The antibody Fv covered a largely helical surface of a YlbF family regulator, where aromatic and aliphatic side chains lay among glutamines and a few charged residues. Every structure and outcome here was a computational prediction, and none came from an assay.

Target: MNVYDEAHALARALKESPEYTTYLALKEKVSENDDLSASINDFQAKQFQLQAQQVLGGEMGSDMMEQIQNLYQILLKDPLAAQYLQAEFAFTRLVSDVYGILGEVIRLGPQE

Starting design: VH: QVQLVESGAEVKKPGSSVKVSCKASGGFFIFFVISWVRQAPGRGLEWMGRFIVFSDTANYAQNFPGRVTITADKSTSTVYMELRSLTSDDTAVYYCARAFNYPILDVWGQGTMVTVSS VL: AIRMTQSPSTLSASVGDRVTITCRASQTVLFYLAWYQQKPGKAPKLLIYDAVFLDSGVPSRFSGSGSGTEFTLTISSLQPDDFATYYCQQGFDTSELTFGQGTRLEIK

In silico complex, binder last:
């Protein structure tokens, strides 16, 4: 058993995981609807802007907050959009945690 | 599976300081954001502050003016919370928690009981 | 800081009951609201994030709803494992995370 065999086994496990398969299936369905895709992208861009303003010390106008709130409510009424948002969260967390397991072994540089 | 393991219980005198450790495993420590939350006996949860490992920065709750310092040691994947000028009102269980997507505390340590008594 | 107020403070219920816990914010938190479950002597456990989404492994009898300043946690059919204290937490103001005072759910 060697490192490359285990790396392929990990990739296979990720591809077979419910987080991956659910996310990809939902992403494909969302991509077939241009209006829905645009709405999700707009929502996520506005969330990023809100977070950046909170970290960097900007003011968020009441119109932007209302837009984020309204977009979220609209997306939640669409079962496909709601499922996509949840699946993206779950998949992103899984990927982050898996990379962290590798990071525990791979301690590059002079620090342990 | 991300895990957080905290240091053991402590008994302290008023006016002293306490430093609680939180060792992380099973994740990519450089991307961790660790919050500290305390709970006095029979009371609710109180956020104390957080440490963002990537940027090596901390943010502190307003309720602890100048009394809290949160730091990290990347070589040991450990975050520390130091609370100074202890009084009996600081008797509580102190939790560390991993924040995912900033404010969502999805993984918690087991808690550290700190007792402040004369 | 954004004040979070839960009601009721204590709730008595029987296995099989439908229970609802409310959380009110002193100002809008949009949808950045989480729910936690805590059993005596244990750390809190994340149940719901972004007001409505269940964390992985959380039973489907739990649900969240609400936005802005008013939110609810519902347990559709109470199980023995659900007797615990529940906390809401706002994540809109990331500079000062705040929790509700808690709701203790007791067996009747």
């Amino acid at each position: 058993m060697n490192v490359y065999d285990e790396a392929h086994a990990l990739a296979r496990a990720l591809k077979e995981s419910p987080e991956y398969t659910t996310y990809l299936a939902l992403k494909e369905k969302v991509s077939e609807n241009d209006d829905l895709s645009a709405s999700i992208n707009d929502f996520q861009a506005k969330q990023f802007q809100l977070q950046a303003q909170q970290v960097l010390g900007g003011e968020m106008g009441s119109d932007m907050m209302e837009q984020i709130q309204n977009l979220y409510q609209i997306l939640l009424k669409d079962p496909l959009a709601a499922q996509y948002l949840q699946a993206e969260f779950a998949f992103t967390r899984l990927v982050s945690d898996v990379y962290g397991i590798l990071g525990e072994v791979i301690r590059l540089g002079p620090q342990e | 599976q991300v895990q957080l393991v905290e240091s053991g219980a402590e008994v302290k005198k008023p006016g002293s300081s306490v430093k609680v450790s939180c060792k992380a495993s099973g994740g990519f420590f450089i991307f961790f954001v660790i919050s500290w939350v305390r709970q006095a006996p029979g009371r609710g949860l109180e956020w104390m502050g957080r440490f963002i490992v990537f940027s090596d920065t901390a943010n502190y709750a307003q309720n602890f003016p100048g009394r809290v310092t949160i730091t990290a040691d990347k070589s040991t994947s450990t975050v520390y919370m130091e609370l100074r000028s202890l009084t009996s009102d600081d008797t509580a269980v102190y939790y560390c928690a991993r924040a995912f997507n900033y404010p969502i505390l999805d993984v918690w340590g087991q808690g550290t009981m700190v007792t402040v008594s004369s | 800081a954004i004040r979070m107020t839960q009601s009721p403070s204590t709730l008595s219920a029987s296995v099989g009951d439908r229970v609802t816990i409310t959380c009110r914010a002193s100002q809008t938190v949009l949808f950045y609201l989480a729910w936690y479950q805590q059993k005596p002597g244990k750390a809190p456990k994340l149940l719901i994030y972004d007001a409505v989404f269940l964390d992985s492994g959380v039973p489907s009898r739990f649900s969240g709803s609400g936005s802005g300043t008013e939110f609810t946690l519902t347990i559709s059919s109470l199980q023995p494992d659900d007797f615990a204290t529940y906390y809401c937490q706002q994540g809109f103001d990331t500079s000062e995370l705040t929790f509700g005072q808690g709701t203790r759910l007791e067996i009747k």

Residues were numbered sequentially along each chain, not by an antibody convention. Each round mutated the incumbent, the best design so far, and was compared with it.

Round 1 put tryptophan in place of light Phe53, in CDR-L2, and ranked far lower. The phenylalanine had nestled among target Tyr72, Leu76, Ala82, Leu85 and Gln86. The variant could not be placed reliably on the target, perhaps because the larger ring did not fit this mostly hydrophobic site.

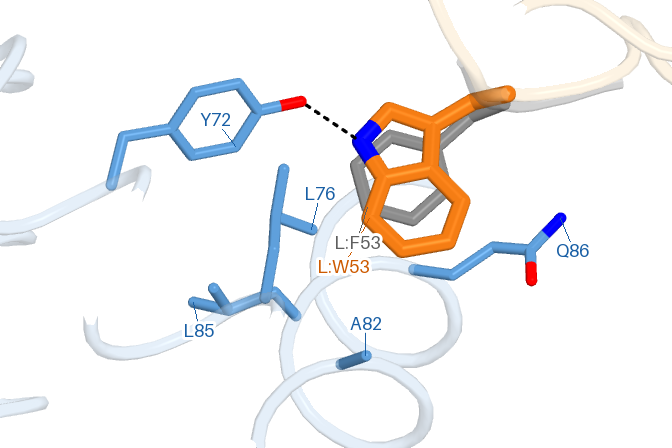
Tryptophan in place of light Phe53 near target Tyr72, Leu76 and Leu85, with the old side chain gray, the new orange and target residues blue. In every panel, a dashed line is a polar contact in that particular model; a bond that most other predictions lack is treated as absent in the text.

Round 2, with arginine in place of light Phe53, was predicted to impair binding severely. Again no dependable complex emerged. A flexible, charged side chain was plausibly a poor substitute for a ring among these leucines.

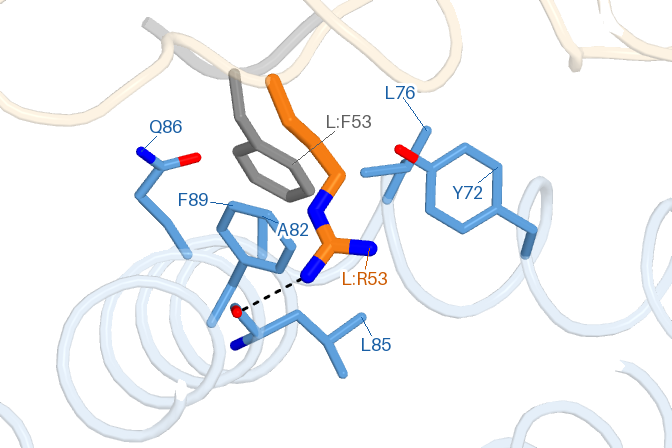
Arginine in place of light Phe53 near target Tyr72, Leu76, Leu85 and Phe89.

Histidine in place of light Tyr49, a framework residue, ranked lower in round 3. Both rings lay against target Phe89, and heavy Gly27 gained a backbone hydrogen bond to target Glu104. The contacts did not explain the decline, though the smaller, more polar ring may have covered Phe89 less well.

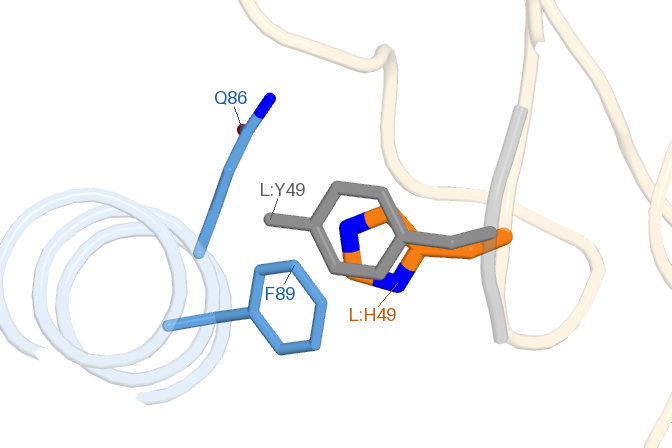
Histidine in place of light Tyr49 near target Gln86 and Phe89.

Round 4 combined three heavy-chain mutations: serine in place of Gly27 in CDR-H1, with aspartate in place of Arg98 and glutamate in place of Asp106 in CDR-H3. It was predicted to impair binding. Ser27 stayed marginal and Glu106 preserved the salt bridge to target Arg93, but Asp98 lost arginine's bridge to target Asp97. Heavy Phe100 also moved from target Phe89 and Thr92 toward Ser96. The charge reversal was a likely cause, though not isolated.

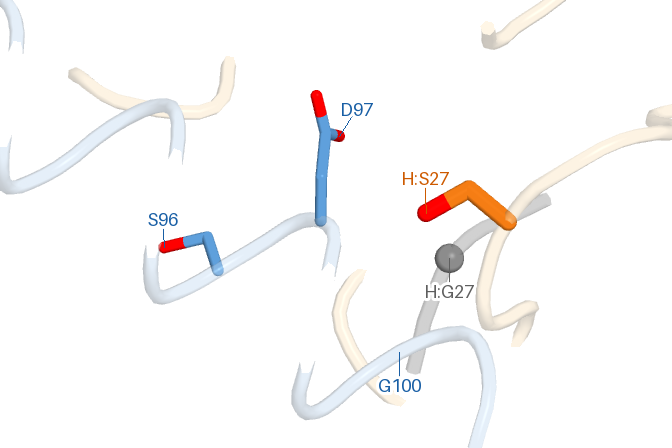
Serine in place of heavy Gly27 near target Ser96, Asp97 and Gly100.

Round 5 put glutamate in place of heavy Ile30, in CDR-H1, and ranked higher, becoming the incumbent. Neither side chain engaged the target consistently, so contacts offered no explanation. A charged residue may simply have suited an exposed position.

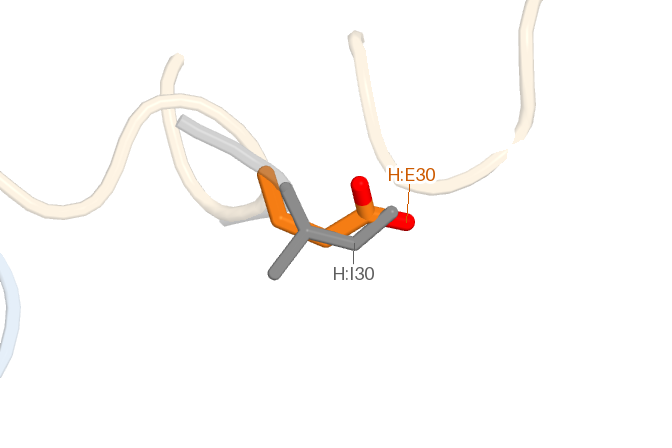
Glutamate in place of heavy Ile30, with no target residue close enough to draw.

In round 6, the light chain took glycine in place of both Phe31 (CDR-L1) and Tyr49, and tyrosine in place of Ser56 (CDR-L2). The combination ranked lower. Where serine had only grazed target Arg93, Tyr56 reached Glu19, Ala90, Arg93 and Leu94 and hydrogen-bonded to Asp97. However, Gly31 traded ring contacts with target Phe43, Gln47, Ile68 and Tyr72 for a backbone hydrogen bond to Gln69, and Gly49 scarcely met Phe89. The binder shifted and heavy Arg98 lost its salt bridge. The new contacts apparently could not offset these losses.

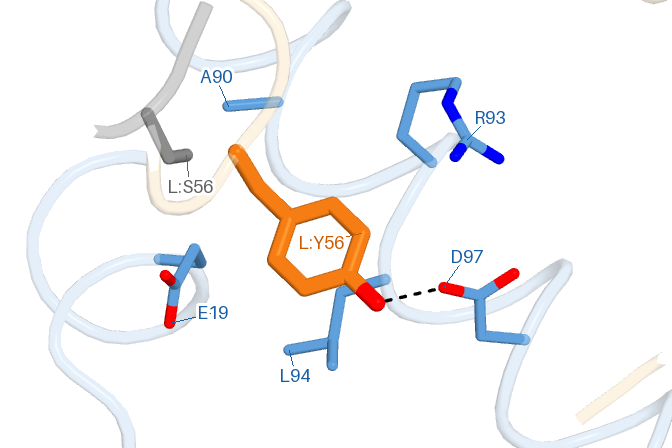
Tyrosine in place of light Ser56 near target Glu19, Arg93, Leu94 and Asp97.

Round 7 introduced tryptophan in place of light Tyr49, arginine in place of light Asp50 and lysine in place of light Phe53, and was predicted to impair binding sharply. The original residues had supplied the Phe89 contact, a backbone hydrogen bond to target Tyr72 and the ring beside Leu76. The variant's placement was uncertain. Losing Phe53 might have been enough, given the earlier rounds, but the effects could not be separated.

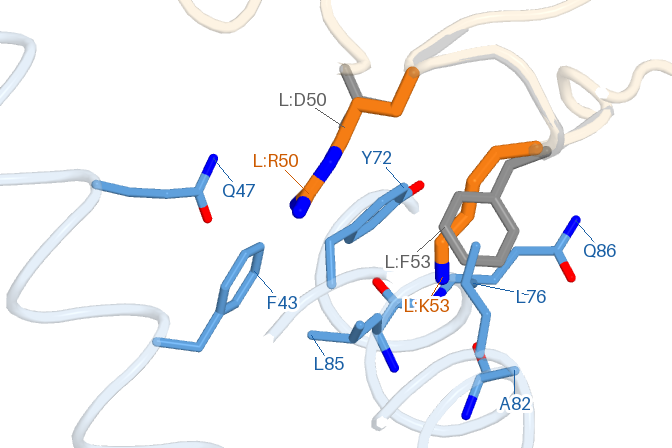
Lysine in place of light Phe53 and arginine in place of light Asp50, laid onto the earlier pose near target Tyr72, Leu76 and Leu85.

Round 8 put tyrosine in place of heavy Phe28 (CDR-H1), alanine in place of heavy Pro103 (CDR-H3) and isoleucine in place of light Asp93 (CDR-L3). It was predicted to improve binding, and all three were carried forward. Phe28 had rested on target Gly100 and Gly103, whereas Tyr28 met Tyr99. Position 103 of the heavy chain stayed clear of the target, while Ile93 brushed target Gln54 and Met60, which aspartate had not. Either new contact might have helped, but no mutation was tested alone.

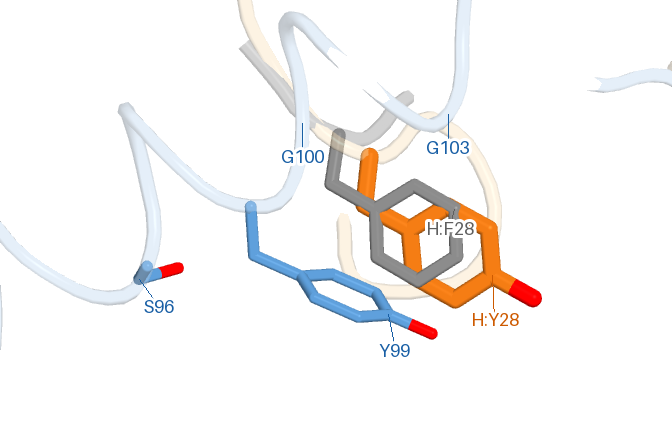
Tyrosine in place of heavy Phe28 near target Tyr99, Gly100 and Gly103.

Methionine in place of light Tyr32, in CDR-L1, ranked about level in round 9 and was not kept. It preserved the contact with target Leu50 but gave up a hydrogen bond to Gln47, suggesting that the nonpolar contact mattered more.

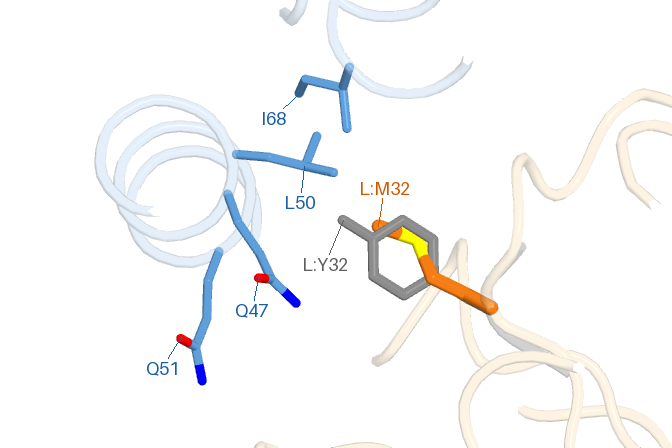
Methionine in place of light Tyr32 near target Gln47 and Leu50.

Round 10 tried proline in place of heavy Arg98 and ranked much lower. The salt bridge to target Asp97 vanished, the binder moved, and heavy Val2 and Tyr28 lost their contacts with target Asp97 and Tyr99, respectively. This supported a role for arginine, although proline may also have distorted the base of CDR-H3.

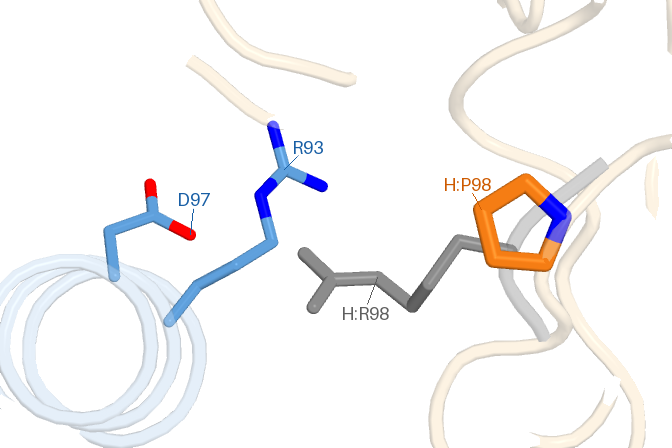
Proline in place of heavy Arg98 near target Arg93 and Asp97.

Round 11 paired proline in place of light Phe31 with threonine in place of light Asp55, in CDR-L2, and was predicted to impair binding greatly. Pro31 still met target Phe43, Ile68 and Tyr72, but Thr55 could not keep the salt bridge to target Arg93, which now lay near the like charge of heavy Arg98. Light Leu30 also lost target Met65. Disturbed charge balance was a plausible cause, though proline could have contributed.

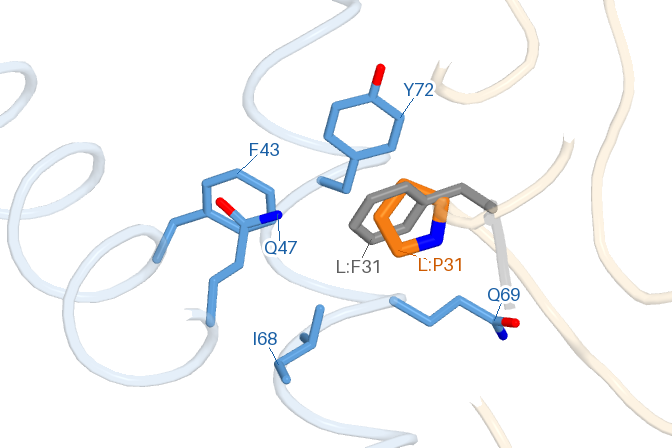
Proline in place of light Phe31 near target Phe43, Ile68 and Tyr72.

With threonine in place of heavy Arg98, lysine in place of light Tyr32 and aspartate in place of light Thr94 (CDR-L3), round 12 ranked far lower. The replaced residues had provided the bridge to target Asp97, contacts with Gln47 and Leu50, and a backbone hydrogen bond to Gln54. No trustworthy binding geometry was found, so the damage could not be apportioned.

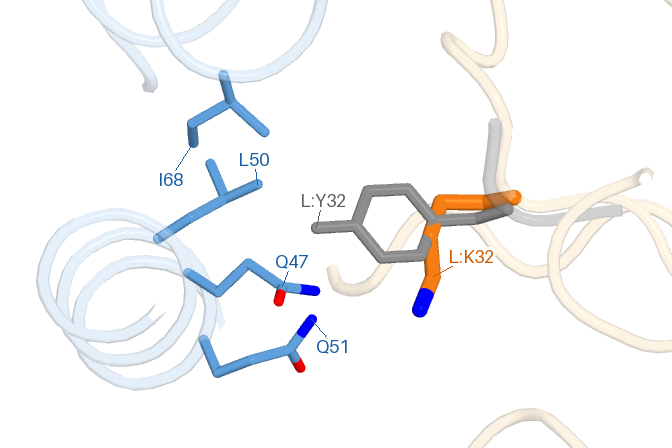
Lysine in place of light Tyr32, laid onto the earlier pose near target Gln47, Leu50 and Ile68.

Round 13, leucine in place of heavy Ile52 in CDR-H2, left predicted binding essentially unchanged, and the incumbent stood. Neither isomer made lasting contact with the target, and a new contact between heavy Tyr102 and target Gln51 brought no evident benefit.

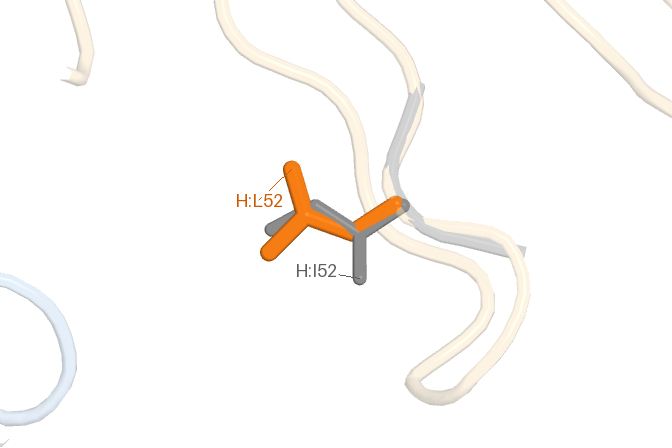
Leucine in place of heavy Ile52, with no target residue close enough to draw.

Round 14 put lysine in place of heavy Phe31 and leucine in place of heavy Phe32, both in CDR-H1. The pair ranked higher and entered the incumbent. Neither position held the target before or after, and heavy Val2 lost its contact with target Asp97. The interface therefore did not explain the gain, though shedding unused aromatic surface may have helped.

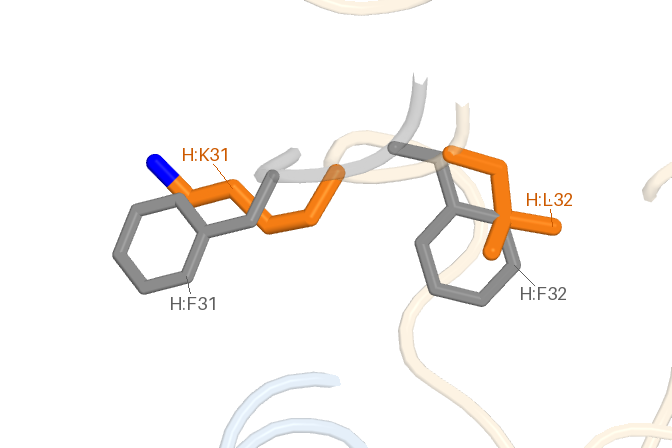
Lysine and leucine in place of heavy Phe31 and Phe32, with no target residue close enough to draw.

Round 15 used asparagine in place of heavy Gly27, valine in place of light Phe31 and serine in place of light Phe92 (CDR-L3), and was predicted to impair binding. Asn27 turned a marginal position into a hydrogen bond with target Asp97, and heavy Lys31 bonded to target Ser96. But Val31 kept only target Tyr72, losing Phe43 and Ile68. Ser92 merely skimmed Leu50 and Gln54, where phenylalanine had covered Leu50, Met60 and Met65 and made a backbone hydrogen bond to Gln54. The polar gains seemingly fell short of the lost hydrophobic burial.

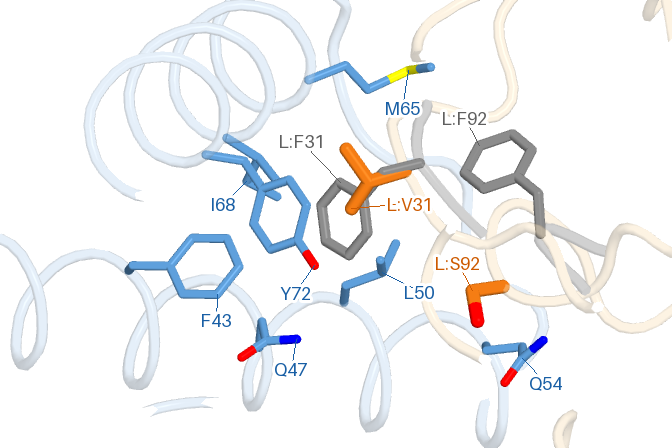
Valine in place of light Phe31 and serine in place of light Phe92 near target Phe43, Leu50, Met65, Ile68 and Tyr72.

The best design came from round 14 and carried heavy Tyr28, Glu30, Lys31, Leu32 and Ala103, plus light Ile93. It ranked far above the start, with a confidently modelled interface in which Tyr28 lay over target Gly100 and Gly103.

Final design: VH: QVQLVESGAEVKKPGSSVKVSCKASGGYFEKLVISWVRQAPGRGLEWMGRFIVFSDTANYAQNFPGRVTITADKSTSTVYMELRSLTSDDTAVYYCARAFNYAILDVWGQGTMVTVSS VL: AIRMTQSPSTLSASVGDRVTITCRASQTVLFYLAWYQQKPGKAPKLLIYDAVFLDSGVPSRFSGSGSGTEFTLTISSLQPDDFATYYCQQGFITSELTFGQGTRLEIK

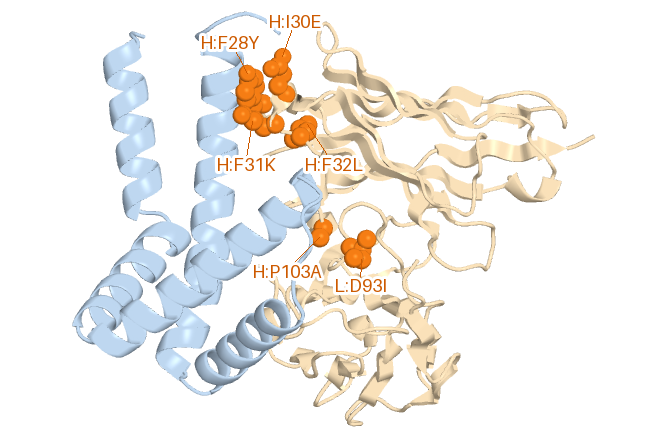
The final complex, with the target pale blue, the binder pale orange and side chains differing from the start as orange spheres.

Overall, the predictions favored preserving the aromatic core. The clearest case was light Phe53, beside target Tyr72, Leu76 and Leu85, where neither a larger ring nor a positive charge was tolerated. Target Phe89 was best served by light Tyr49, alongside heavy Phe100 and Ile104. Light Phe31 covered target Phe43, Ile68 and Tyr72, and light Phe92 covered Leu50, Met60 and Met65, although both were changed only in combinations. Light position 32 accepted tyrosine or methionine against Leu50.

The predictions also favored complementary charges: heavy Arg98 opposite target Asp97, and the acidic light Asp55 and heavy Asp106 opposite target Arg93. Breaking these pairs or trading large rings for scattered hydrogen bonds accompanied lower rankings and was best avoided. The predicted gains came at the periphery, mainly in CDR-H1, where less hydrophobic side chains were favored while the central contacts stayed intact.